The target is a DUF3047 domain-containing protein from Bdellovibrionales.

Target sequence: MLQSETLMKNLSRLMFAAFIIPLQPTDWKILKYGSIPPNKVEFSEDHMKVSVNSSNNPIIFPLKEPVEYSGFEASFSVSGNPMPAVKEWDDDALVRIGFVAEGERTMNRALLWFSPSWIKELFHLAPKGSGIDKIYFFNLGRPNQTLGQKRIFPKTKDLVSEEIVALYKEGQKDYKISHSFQKPRKIAGLWLSMDGDVTKTKFDVIVKEIKLLEPMKAVEK

Starting nanobody, numbered sequentially along the chain: QVQLQESGGGLVQAGGSLRLSCTYSGQTSSIYAMGWFRQAPGKERETVATIKWGNGKTQYADAVKGRFTISRDNAKDTVYLEMNSLKPEDTAVYYCASLSTSRRFYFSYNWGQGTQVTVSS

Co-folded model of the target and the binder:
Amino acid sequence: MLQSETLMKNLSRLMFAAFIIPLQPTDWKILKYGSIPPNKVEFSEDHMKVSVNSSNNPIIFPLKEPVEYSGFEASFSVSGNPMPAVKEWDDDALVRIGFVAEGERTMNRALLWFSPSWIKELFHLAPKGSGIDKIYFFNLGRPNQTLGQKRIFPKTKDLVSEEIVALYKEGQKDYKISHSFQKPRKIAGLWLSMDGDVTKTKFDVIVKEIKLLEPMKAVEK
Amino acid sequence: QVQLQESGGGLVQAGGSLRLSCTYSGQTSSIYAMGWFRQAPGKERETVATIKWGNGKTQYADAVKGRFTISRDNAKDTVYLEMNSLKPEDTAVYYCASLSTSRRFYFSYNWGQGTQVTVSS
């Protein structure tokens, strides 16, 4: 009995803690990728609706301070016409769920002054005395893409990477993704992007929940 | 992929004027903005003036407002910095820079080699 109670306390201290990302308009920054038309972003009490119409933009949630997380879970729906007739080359993903990791990469203040607002915001996610590592995107891809495929954007000096972690399926609206960062990472913010600007598509994404998962820790005794 | 060449630096007395030039070449269709920066010994590189490609909007550091003018000549593929009423604290190496963007995540910064401006009292 006493041994059993101690075990239960140890299991509760090993419990996976989560940070549920608030879906309130005051917590998010809605930016532009240069001249690309932005998506329409609307907040309700319990969800965020992103309306894509040949458009794309960064939708950013700064954390108050970087904290170590092991992975994430996300629930969202996709409706409308997300699948274009066809393009031979297509860089769009339907949903990009991005996490900006703390690291050593910095940019001096003069360059930040010179930069578009999305670059300024990216580097401002890091607290004083630190920088960023990468934006790690985890994507709902199109059916013709390869699950598990990874890509790094070379013209950003490897600042951005992506992995396809789910594939869109015709007739399926609701998606739930659970994915590991491969190792715990200090996350400074979230970076969402719903791509329709290259494919000229029109669709809606309803973000229902995103949560960051803390690493499981052994109980100290 | 954008090449930059500065010219026009030198020694000038306080109150004098200089005009810096920056010619650009290469993959210039992707330029988002260009600017002039400066670095004095022992100090961080700082922004002097910038010009956006799309709308021609200019911005200036407070220390140079009213004295310096950035401009662009598309026919000559050149950005200028006209510096008037020069002060000893304007002494620095002046750098031309460009920022190129193409798609949502692609960007690069390019720098010239710099040109020395020395303002004597």
């Amino acid at each position: 009995m006493l041994q059993s109670e101690t075990l239960m306390k140890n299991l509760s201290r090993l419990m996976f803690a989560a940070f549920i990302i608030p879906l309130q308009p005051t917590d998010w920054k809605i930016l532009k990728y240069g001249s690309i038309p932005p998506n329409k972003v609307e907040f309700s009490e319990d969800h965020m609706k992103v309306s894509v119409n040949s458009s794309n933009n960064p939708i950013i949630f700064p954390l108050k301070e970087p904290v170590e997380y092991s992975g994430f879970e996300a629930s969202f729906s996709v409706s409308g016409n997300p699948m274009p007739a066809v393009k031979e080359w297509d860089d769009d993903a339907l949903v990009r769920i991005g996490f900006v990791a703390e690291g050593e990469r910095t940019m001096n203040r003069a360059l930040l002054w010179f930069s578009p607002s999305w670059i300024k915001e990216l580097f401002h996610l890091a607290p004083k005395g630190s920088g960023i590592d990468k934006i790690y995107f985890f994507n709902l891809g199109r059916p013709n893409q390869t699950l598990g495929q990874k890509r790094i954007f070379p013209k950003t000096k490897d600042l951005v990477s992506e992995e396809i972690v789910a594939l869109y399926k015709e007739g399926q609206k609701d998606y739930k993704i659970s994915h590991s960062f491969q190792k715990p990472r200090k996350i400074a913010g979230l970076w969402l992007s719903m791509d329709g600007d290259v494919t000229k598509t029109k669709f809606d994404v309803i973000v229902k929940e995103i949560k960051l998962l803390e690493p499981m820790k052994a109980v100290e005794k | 992929q954008v090449q930059l060449q500065e010219s026009g630096g030198g020694l000038v007395q306080a109150g004098g004027s200089l005009r810096l030039s920056c010619t650009y070449s290469g993959q210039t269709s992707s330029i988002y903005a260009m600017g002039w920066f400066r670095q004095a010994p022992g100090k961080e590189r700082e922004t002097v003036a910038t010009i956006k490609w799309g709308n021609g909007k200019t911005q200036y550091a407070d220390a140079v407002k009213g004295r310096f003018t950035i401009s662009r000549d598309n026919a000559k593929d050149t950005v200028y910095l006209e510096m008037n009423s020069l002060k000893p604290e304007d002494t620095a190496v002046y750098y031309c820079a460009s920022l190129s963007t193409s798609r949502r995540f692609y960007f690069s910064y390019n720098w010239g080699q710099g040109t020395q401006v020395t303002v004597s009292s």

All structures and effects described here are computed predictions, with no binding measurements behind them.

## Variant 1: A97W and F107L

Two CDR3 swaps, A97W and F107L, are together predicted to diminish binding sharply. In the starting design, Ala97 grazes the target's Phe114, while Phe107 rests against its Trp118, Ile119 and Leu159. The model cannot place the variant with confidence, so there are no new contacts to read and neither swap can be singled out. The starting design remains the running best.

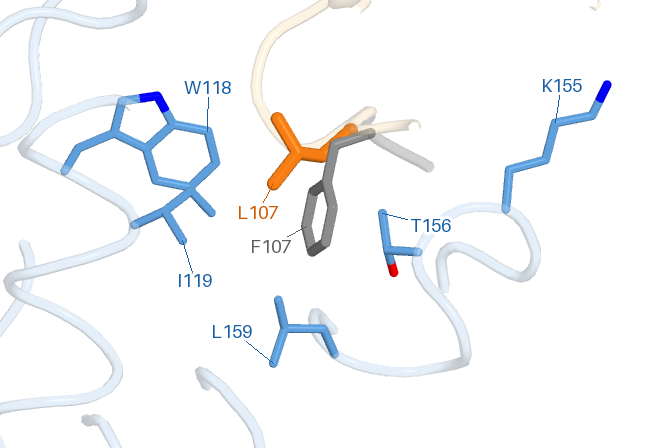
F107L near the target's Trp118, Ile119 and Leu159, with the old side chain in gray, the new one in orange and target residues in blue. Each close-up shows one of several predicted models, with close polar atoms joined by dashes; the description keeps to bonds found in a majority of the models.

## Variant 2: F105R

With F105R in CDR3, predicted affinity is lower. Phe105 lies against the target's Tyr33, Arg96, Phe137 and Val160. Arginine gains a salt bridge to the target's Glu162, but gives up the aromatic and hydrophobic contacts and puts a positive charge beside Arg96. That trade probably explains the decline, and the swap is dropped.

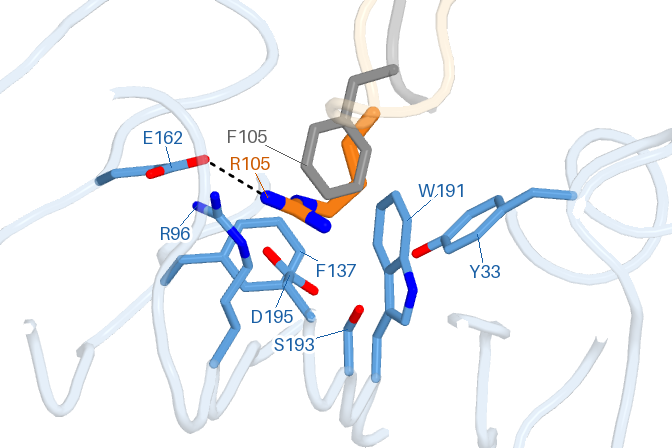
F105R with the target's Tyr33, Arg96, Phe137 and Glu162.

## Variant 3: T101I

The CDR3 swap T101I is predicted to boost binding. Thr101 has no lasting contact with the target, whereas isoleucine reaches its Pro116, Trp118 and Ile119. Replacing a hydroxyl with more hydrocarbon plausibly suits this greasy surface, and the binder's Leu99 also shifts from Pro116 to Ile119. This variant becomes the running best.

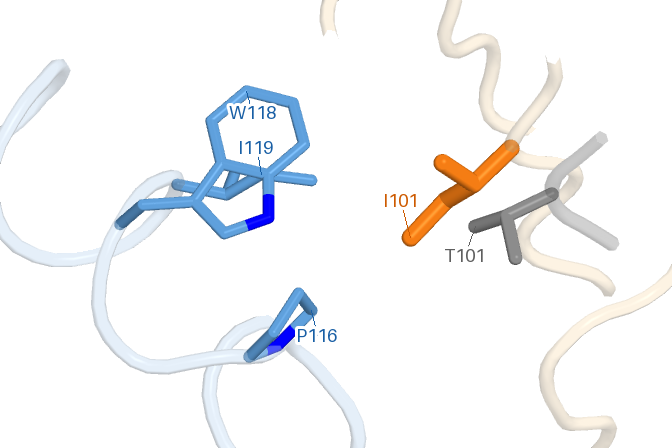
T101I beside the target's Pro116, Trp118 and Ile119.

## Variant 4: Q59M and R104Y

Pairing Q59M in CDR2 with R104Y in CDR3 leaves predicted affinity about the same. Methionine leans on the target's Trp113 just as glutamine does. Tyr104 loses arginine's salt bridges to the target's Asp92 and Asp197, but also removes a like charge from beside its Arg96, which the ring only brushes. These effects may offset each other. Neither swap is kept.

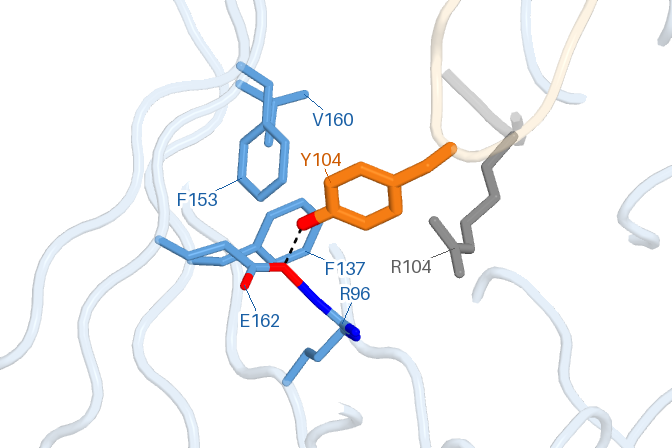
R104Y near the target's Arg96, Phe137 and Glu162, with the old binder laid onto the new pose.

## Variant 5: R104G

R104G, alone in CDR3, is predicted to be harmless, though no help. Glycine has no side chain and only skims the target's Tyr33, Ile36 and Trp118. The salt bridges vanish along with the repulsion from the target's Arg96, which suggests that arginine contributes little on balance. The running best keeps Arg104.

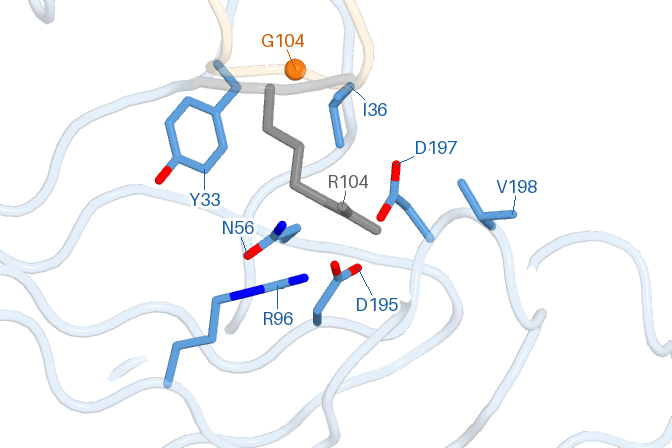
R104G among the target's Tyr33, Ile36, Arg96 and Asp197.

## Variant 6: S102Y and S108Y

The variant carrying S102Y and S108Y, both in CDR3, is a better predicted binder. Ser102 makes no stable contact, and Ser108 just reaches the target's Lys155. Now Tyr108 lies against that lysine and Tyr102 touches it lightly. Aromatic rings make good partners for lysine's long chain and charged tip, which may account for the gain, though the credit cannot be divided. Both tyrosines join the running best.

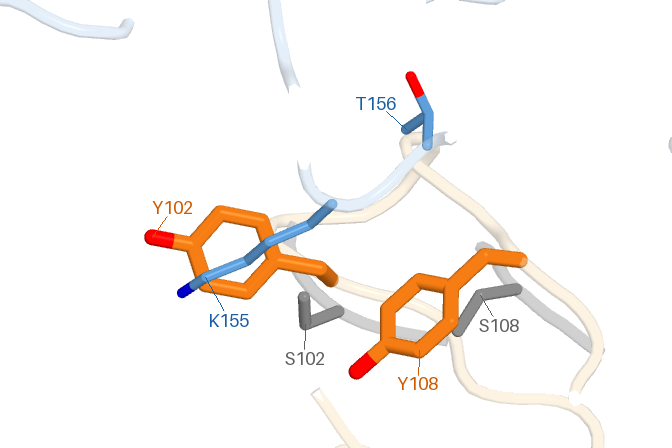
S108Y and S102Y by the target's Lys155 and Thr156.

## Variant 7: R104G, F105Y and Y106L

Three neighboring CDR3 swaps, R104G, F105Y and Y106L, make the nanobody more likely to bind, by the model. Gly104 again sheds both the salt bridges and the repulsion. Tyr105 keeps the ring's contacts with the target's Tyr33, Arg96, Phe137 and Trp191, leaves Trp118, and takes over a hydrogen bond to Glu162 from the binder's Tyr106. Leu106 stays on the target's Phe153 and Val160 and adds Thr156.

R104G made no difference alone in an earlier background, so the gain may come from the other swaps or from the combination. All three are carried forward.

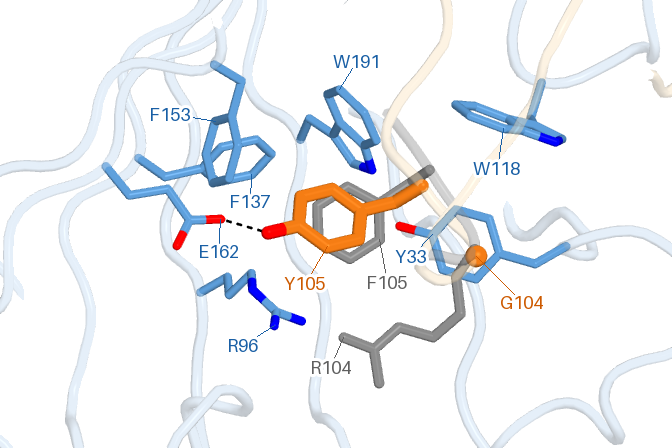
F105Y and R104G with the target's Tyr33, Arg96, Phe137, Glu162 and Trp191.

## Variant 8: G104M

G104M in CDR3 is predicted to be harmful. Where glycine hardly meets the target, methionine presses against its Tyr33 and Asp195. Meanwhile, the binder's Ile101 loses the target's Ile119, and Tyr105 trades Trp191 for Val160. Arginine and tyrosine were tolerated here, so size alone is an unlikely cause, but methionine may unsettle its neighbors. Gly104 stays.

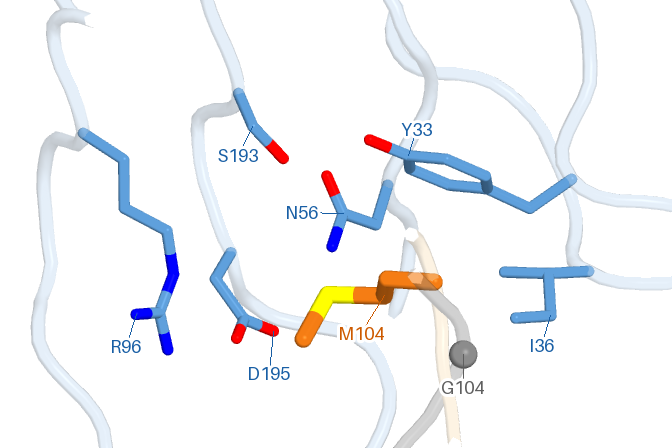
G104M near the target's Tyr33, Arg96 and Asp195.

## Variant 9: Y32E, I101L and Y105K

Predicted affinity is far lower with Y32E in CDR1 plus I101L and Y105K in CDR3. Glu32 loses tyrosine's contact with the target's Pro116. Leu101 holds Trp118 but lets go of Pro116 and Ile119. Lys105 forms salt bridges to the target's Asp92 and Asp195, yet abandons Phe137, Trp191 and Glu162 and brings a positive charge close to Arg96. Any of these changes could contribute, and none is kept.

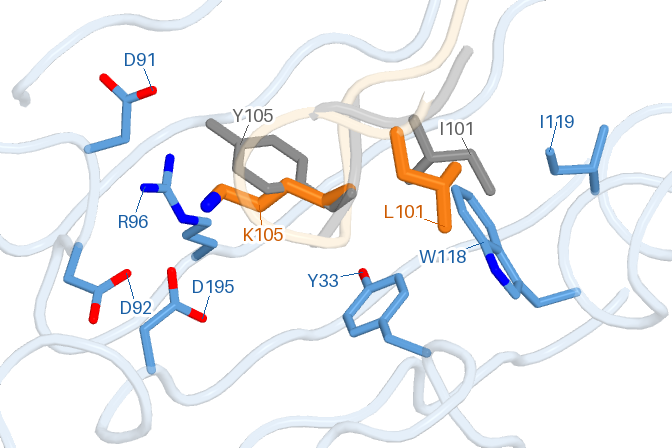
Y105K and I101L with the target's Asp92, Arg96, Trp118, Ile119 and Asp195.

## Variant 10: Y105L, F107M and Y109L

The CDR3 combination Y105L, F107M and Y109L gives a much poorer predicted binder. Leu105 makes only glancing contacts and cannot hydrogen bond to the target's Glu162. Phe107 spans the target's Trp118, Ile119, Leu122, Phe123 and Leu159, of which methionine retains just Ile119. Leu109 stays on the target's Leu111 and Phe114 but loses Met107 and the hydrogen bonds to Ser115 and Lys157. Hydrophobicity alone seems unable to replace these rings as a group. The running best stands.

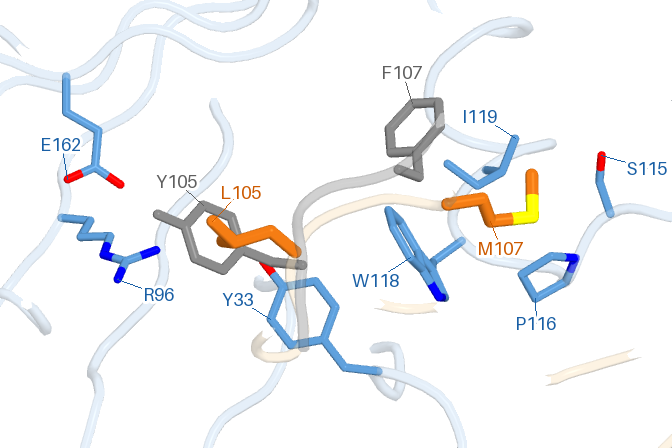
Y105L and F107M with the target's Tyr33, Arg96, Trp118, Ile119 and Glu162.

## Variant 11: T50S, G104R and Y105S

With T50S in CDR2 and G104R and Y105S in CDR3, predicted binding is essentially unchanged. Ser50 keeps the target's Phe114 and adds Trp113. Arg104 forms salt bridges to the target's Asp92, Asp195 and Asp197, while again sitting near Arg96. Ser105 loses Phe137 and Glu162, but retains Tyr33 and Trp191 and hydrogen bonds to Arg96. The new interactions may make up for the missing ring, which is evidently dispensable in this setting. These swaps are not adopted.

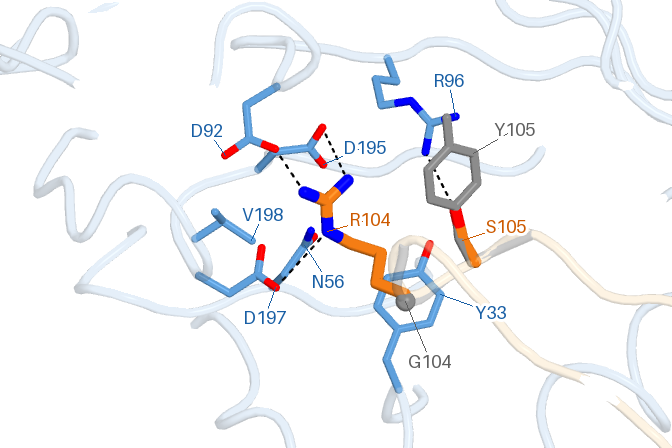
Y105S and G104R among the target's Tyr33, Asp92, Arg96, Asp195 and Asp197.

## Variant 12: Y109Q

On its own, Y109Q in CDR3 is predicted to diminish binding greatly. Tyr109 nestles against the target's Met107, Leu111 and Phe114, hydrogen bonds to Ser115, and makes a backbone hydrogen bond with Lys157. Glutamine keeps only Leu111. Although polar, it preserves neither bond, suggesting that this site needs tyrosine's broad ring and well-placed hydroxyl. Tyr109 is retained.

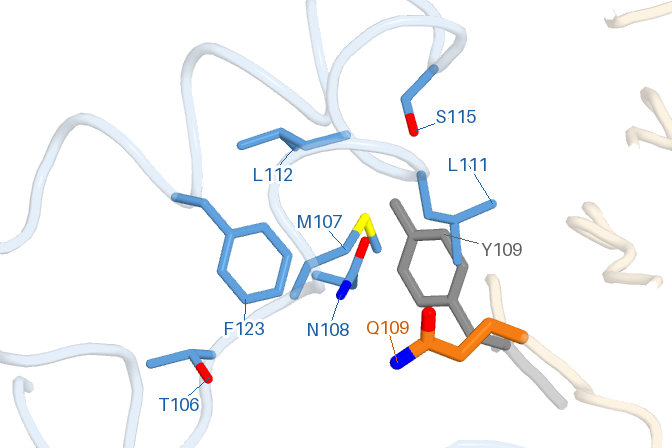
Y109Q near the target's Met107, Leu111 and Ser115.

## Variant 13: G35N, S98V and F107I

G35N in CDR1, with S98V and F107I in CDR3, leaves the nanobody much less likely to bind, by the model. Asn35 meets the target's Phe114 more fully than glycine does, while Val98, like serine, merely grazes it. Ile107 keeps the target's Trp118, Ile119 and Leu159 but falls short of Leu122 and Phe123. The binder's framework Phe37 also loses the target's Leu111 and Phe114. Shorter reach at 107 or crowding around Phe114 could be responsible, and all three swaps are discarded.

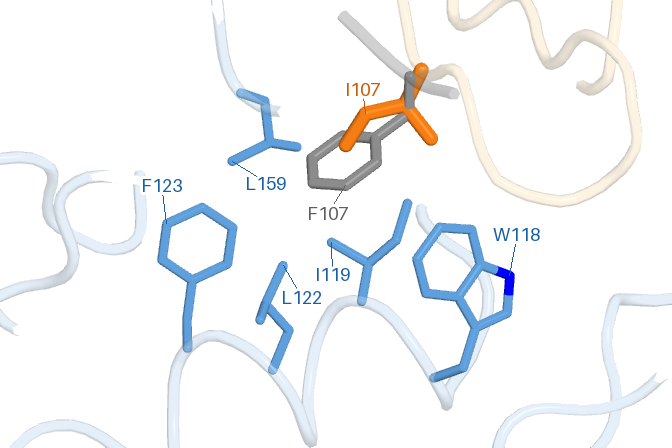
F107I against the target's Trp118, Ile119, Leu122, Phe123 and Leu159.

## Variant 14: A97I and F107N

Together, A97I and F107N in CDR3 are predicted to be very harmful. Ile97 touches the target's Phe114, as alanine already does. Asn107 stays beside the target's Trp118 and Ile119 but loses Leu122, Phe123 and Leu159. A small polar amide is probably a poor match for that hydrophobic patch, though the larger residue at 97 may also matter. The running best is unchanged.

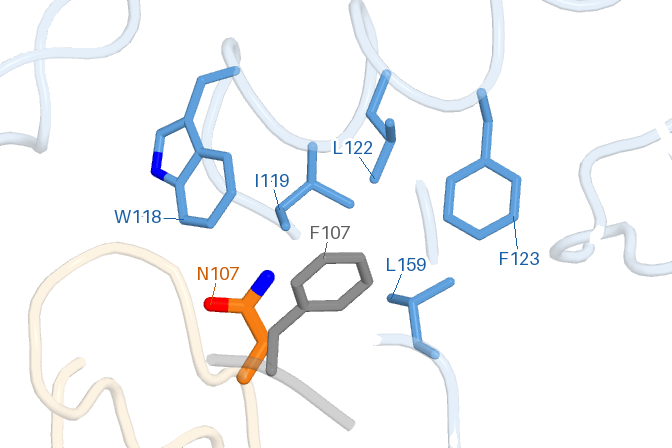
F107N facing the target's Trp118, Ile119, Leu122, Phe123 and Leu159.

## Variant 15: Q59D and Y105I

Combining Q59D in CDR2 with Y105I in CDR3 yields a poorer predicted binder. The shorter, charged Asp59 scarcely reaches the target's Trp113, on which glutamine rests. Ile105 keeps the target's Phe137 and Trp191 and adds Trp118, Ile135 and Val160, but loses Tyr33, Arg96 and the hydrogen bond to Glu162. The extra hydrophobic contact apparently fails to cover the combined losses, so both swaps are set aside.

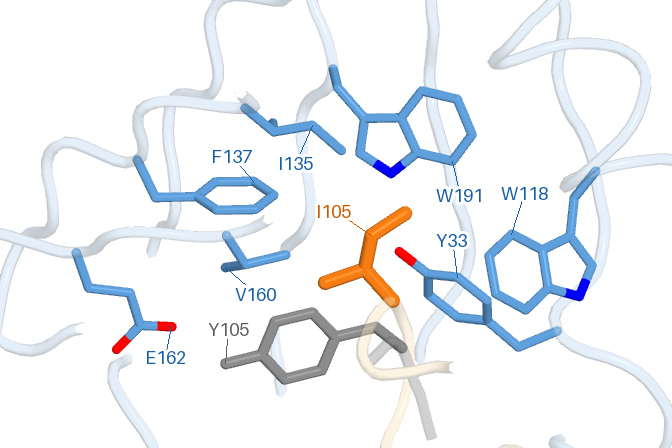
Y105I with the target's Trp118, Ile135, Phe137, Val160, Glu162 and Trp191.

## Variant 16: L99V

After the single CDR3 swap L99V, predicted affinity is much lower. Leu99 contacts the target's Phe114, Ser115 and Ile119, while valine, a carbon shorter, reaches only Phe114. The backbone hydrogen bond between the binder's Tyr109 and the target's Lys157 also disappears. Leucine's length may both fill this space and help seat the loop, and it stays.

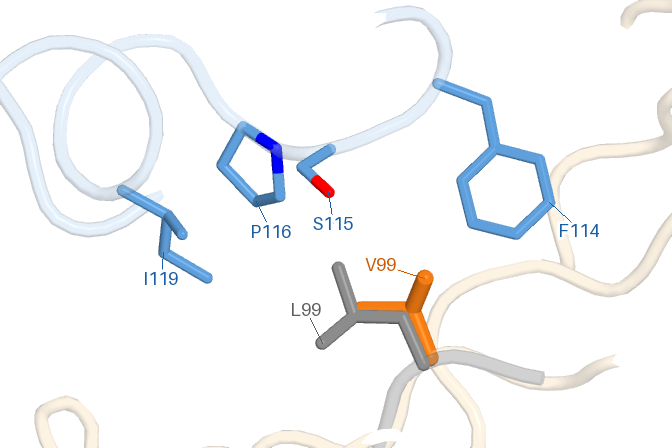
L99V beside the target's Phe114, Ser115 and Ile119.

## Variant 17: Y32D and F107R

Y32D in CDR1 and F107R in CDR3 are jointly predicted to diminish binding severely. Asp32 loses tyrosine's contact with the target's Pro116. Arg107 touches that proline but leaves the whole patch that phenylalanine covers, from Trp118 to Leu159. Both swaps put a charge where a ring met nonpolar surface, a likely cause of the decline. Neither is kept.

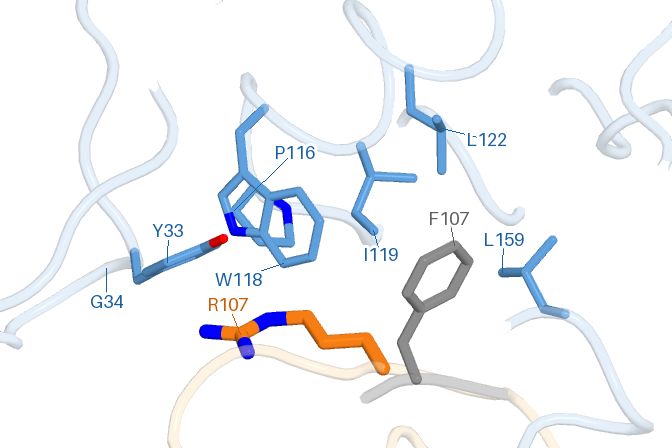
F107R near the target's Pro116, Trp118, Ile119, Leu122 and Leu159.

## What the target wants

The best design overall is variant 7, carrying T101I, S102Y, R104G, F105Y, Y106L and S108Y. It is a far better predicted binder than the start, and its interface is modelled with confidence.

Final sequence: QVQLQESGGGLVQAGGSLRLSCTYSGQTSSIYAMGWFRQAPGKERETVATIKWGNGKTQYADAVKGRFTISRDNAKDTVYLEMNSLKPEDTAVYYCASLSIYRGYLFYYNWGQGTQVTVSS

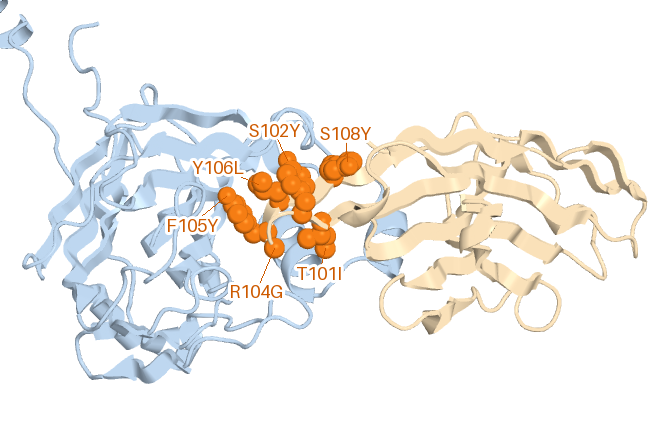
The final complex, with the target in pale blue, the binder in pale orange and the side chains that differ from the start as orange spheres.

The predictions favor a CDR3 that covers the target's hydrophobic stretch from Leu111 to Phe123 with well-fitted side chains. Single swaps give the clearest evidence: leucine over valine at binder position 99, isoleucine over threonine at 101, and tyrosine over glutamine at 109. Phe107 also looks important, since every variant replacing it fares far worse, although always alongside other swaps. The binder's Tyr32, Phe37, Thr47, Thr50 and Gln59 complete this part of the interface.

Elsewhere, the model favors tyrosines at 102 and 108 against the target's Lys155, and the combination of Gly104, Tyr105 and Leu106. Tyr105 supplies both a ring for the target's Tyr33, Phe137 and Trp191 and a hydroxyl for Glu162, though serine is tolerated there alongside Arg104 and Ser50. Position 104 needs no side chain at all.

The predictions argue against positive charge at 105 beside the target's Arg96, methionine at 104, and shorter or charged replacements on the hydrophobic patch. No variant that adds salt bridges improves predicted binding, so close nonpolar fit with a few well-placed hydrogen bonds looks the more promising approach.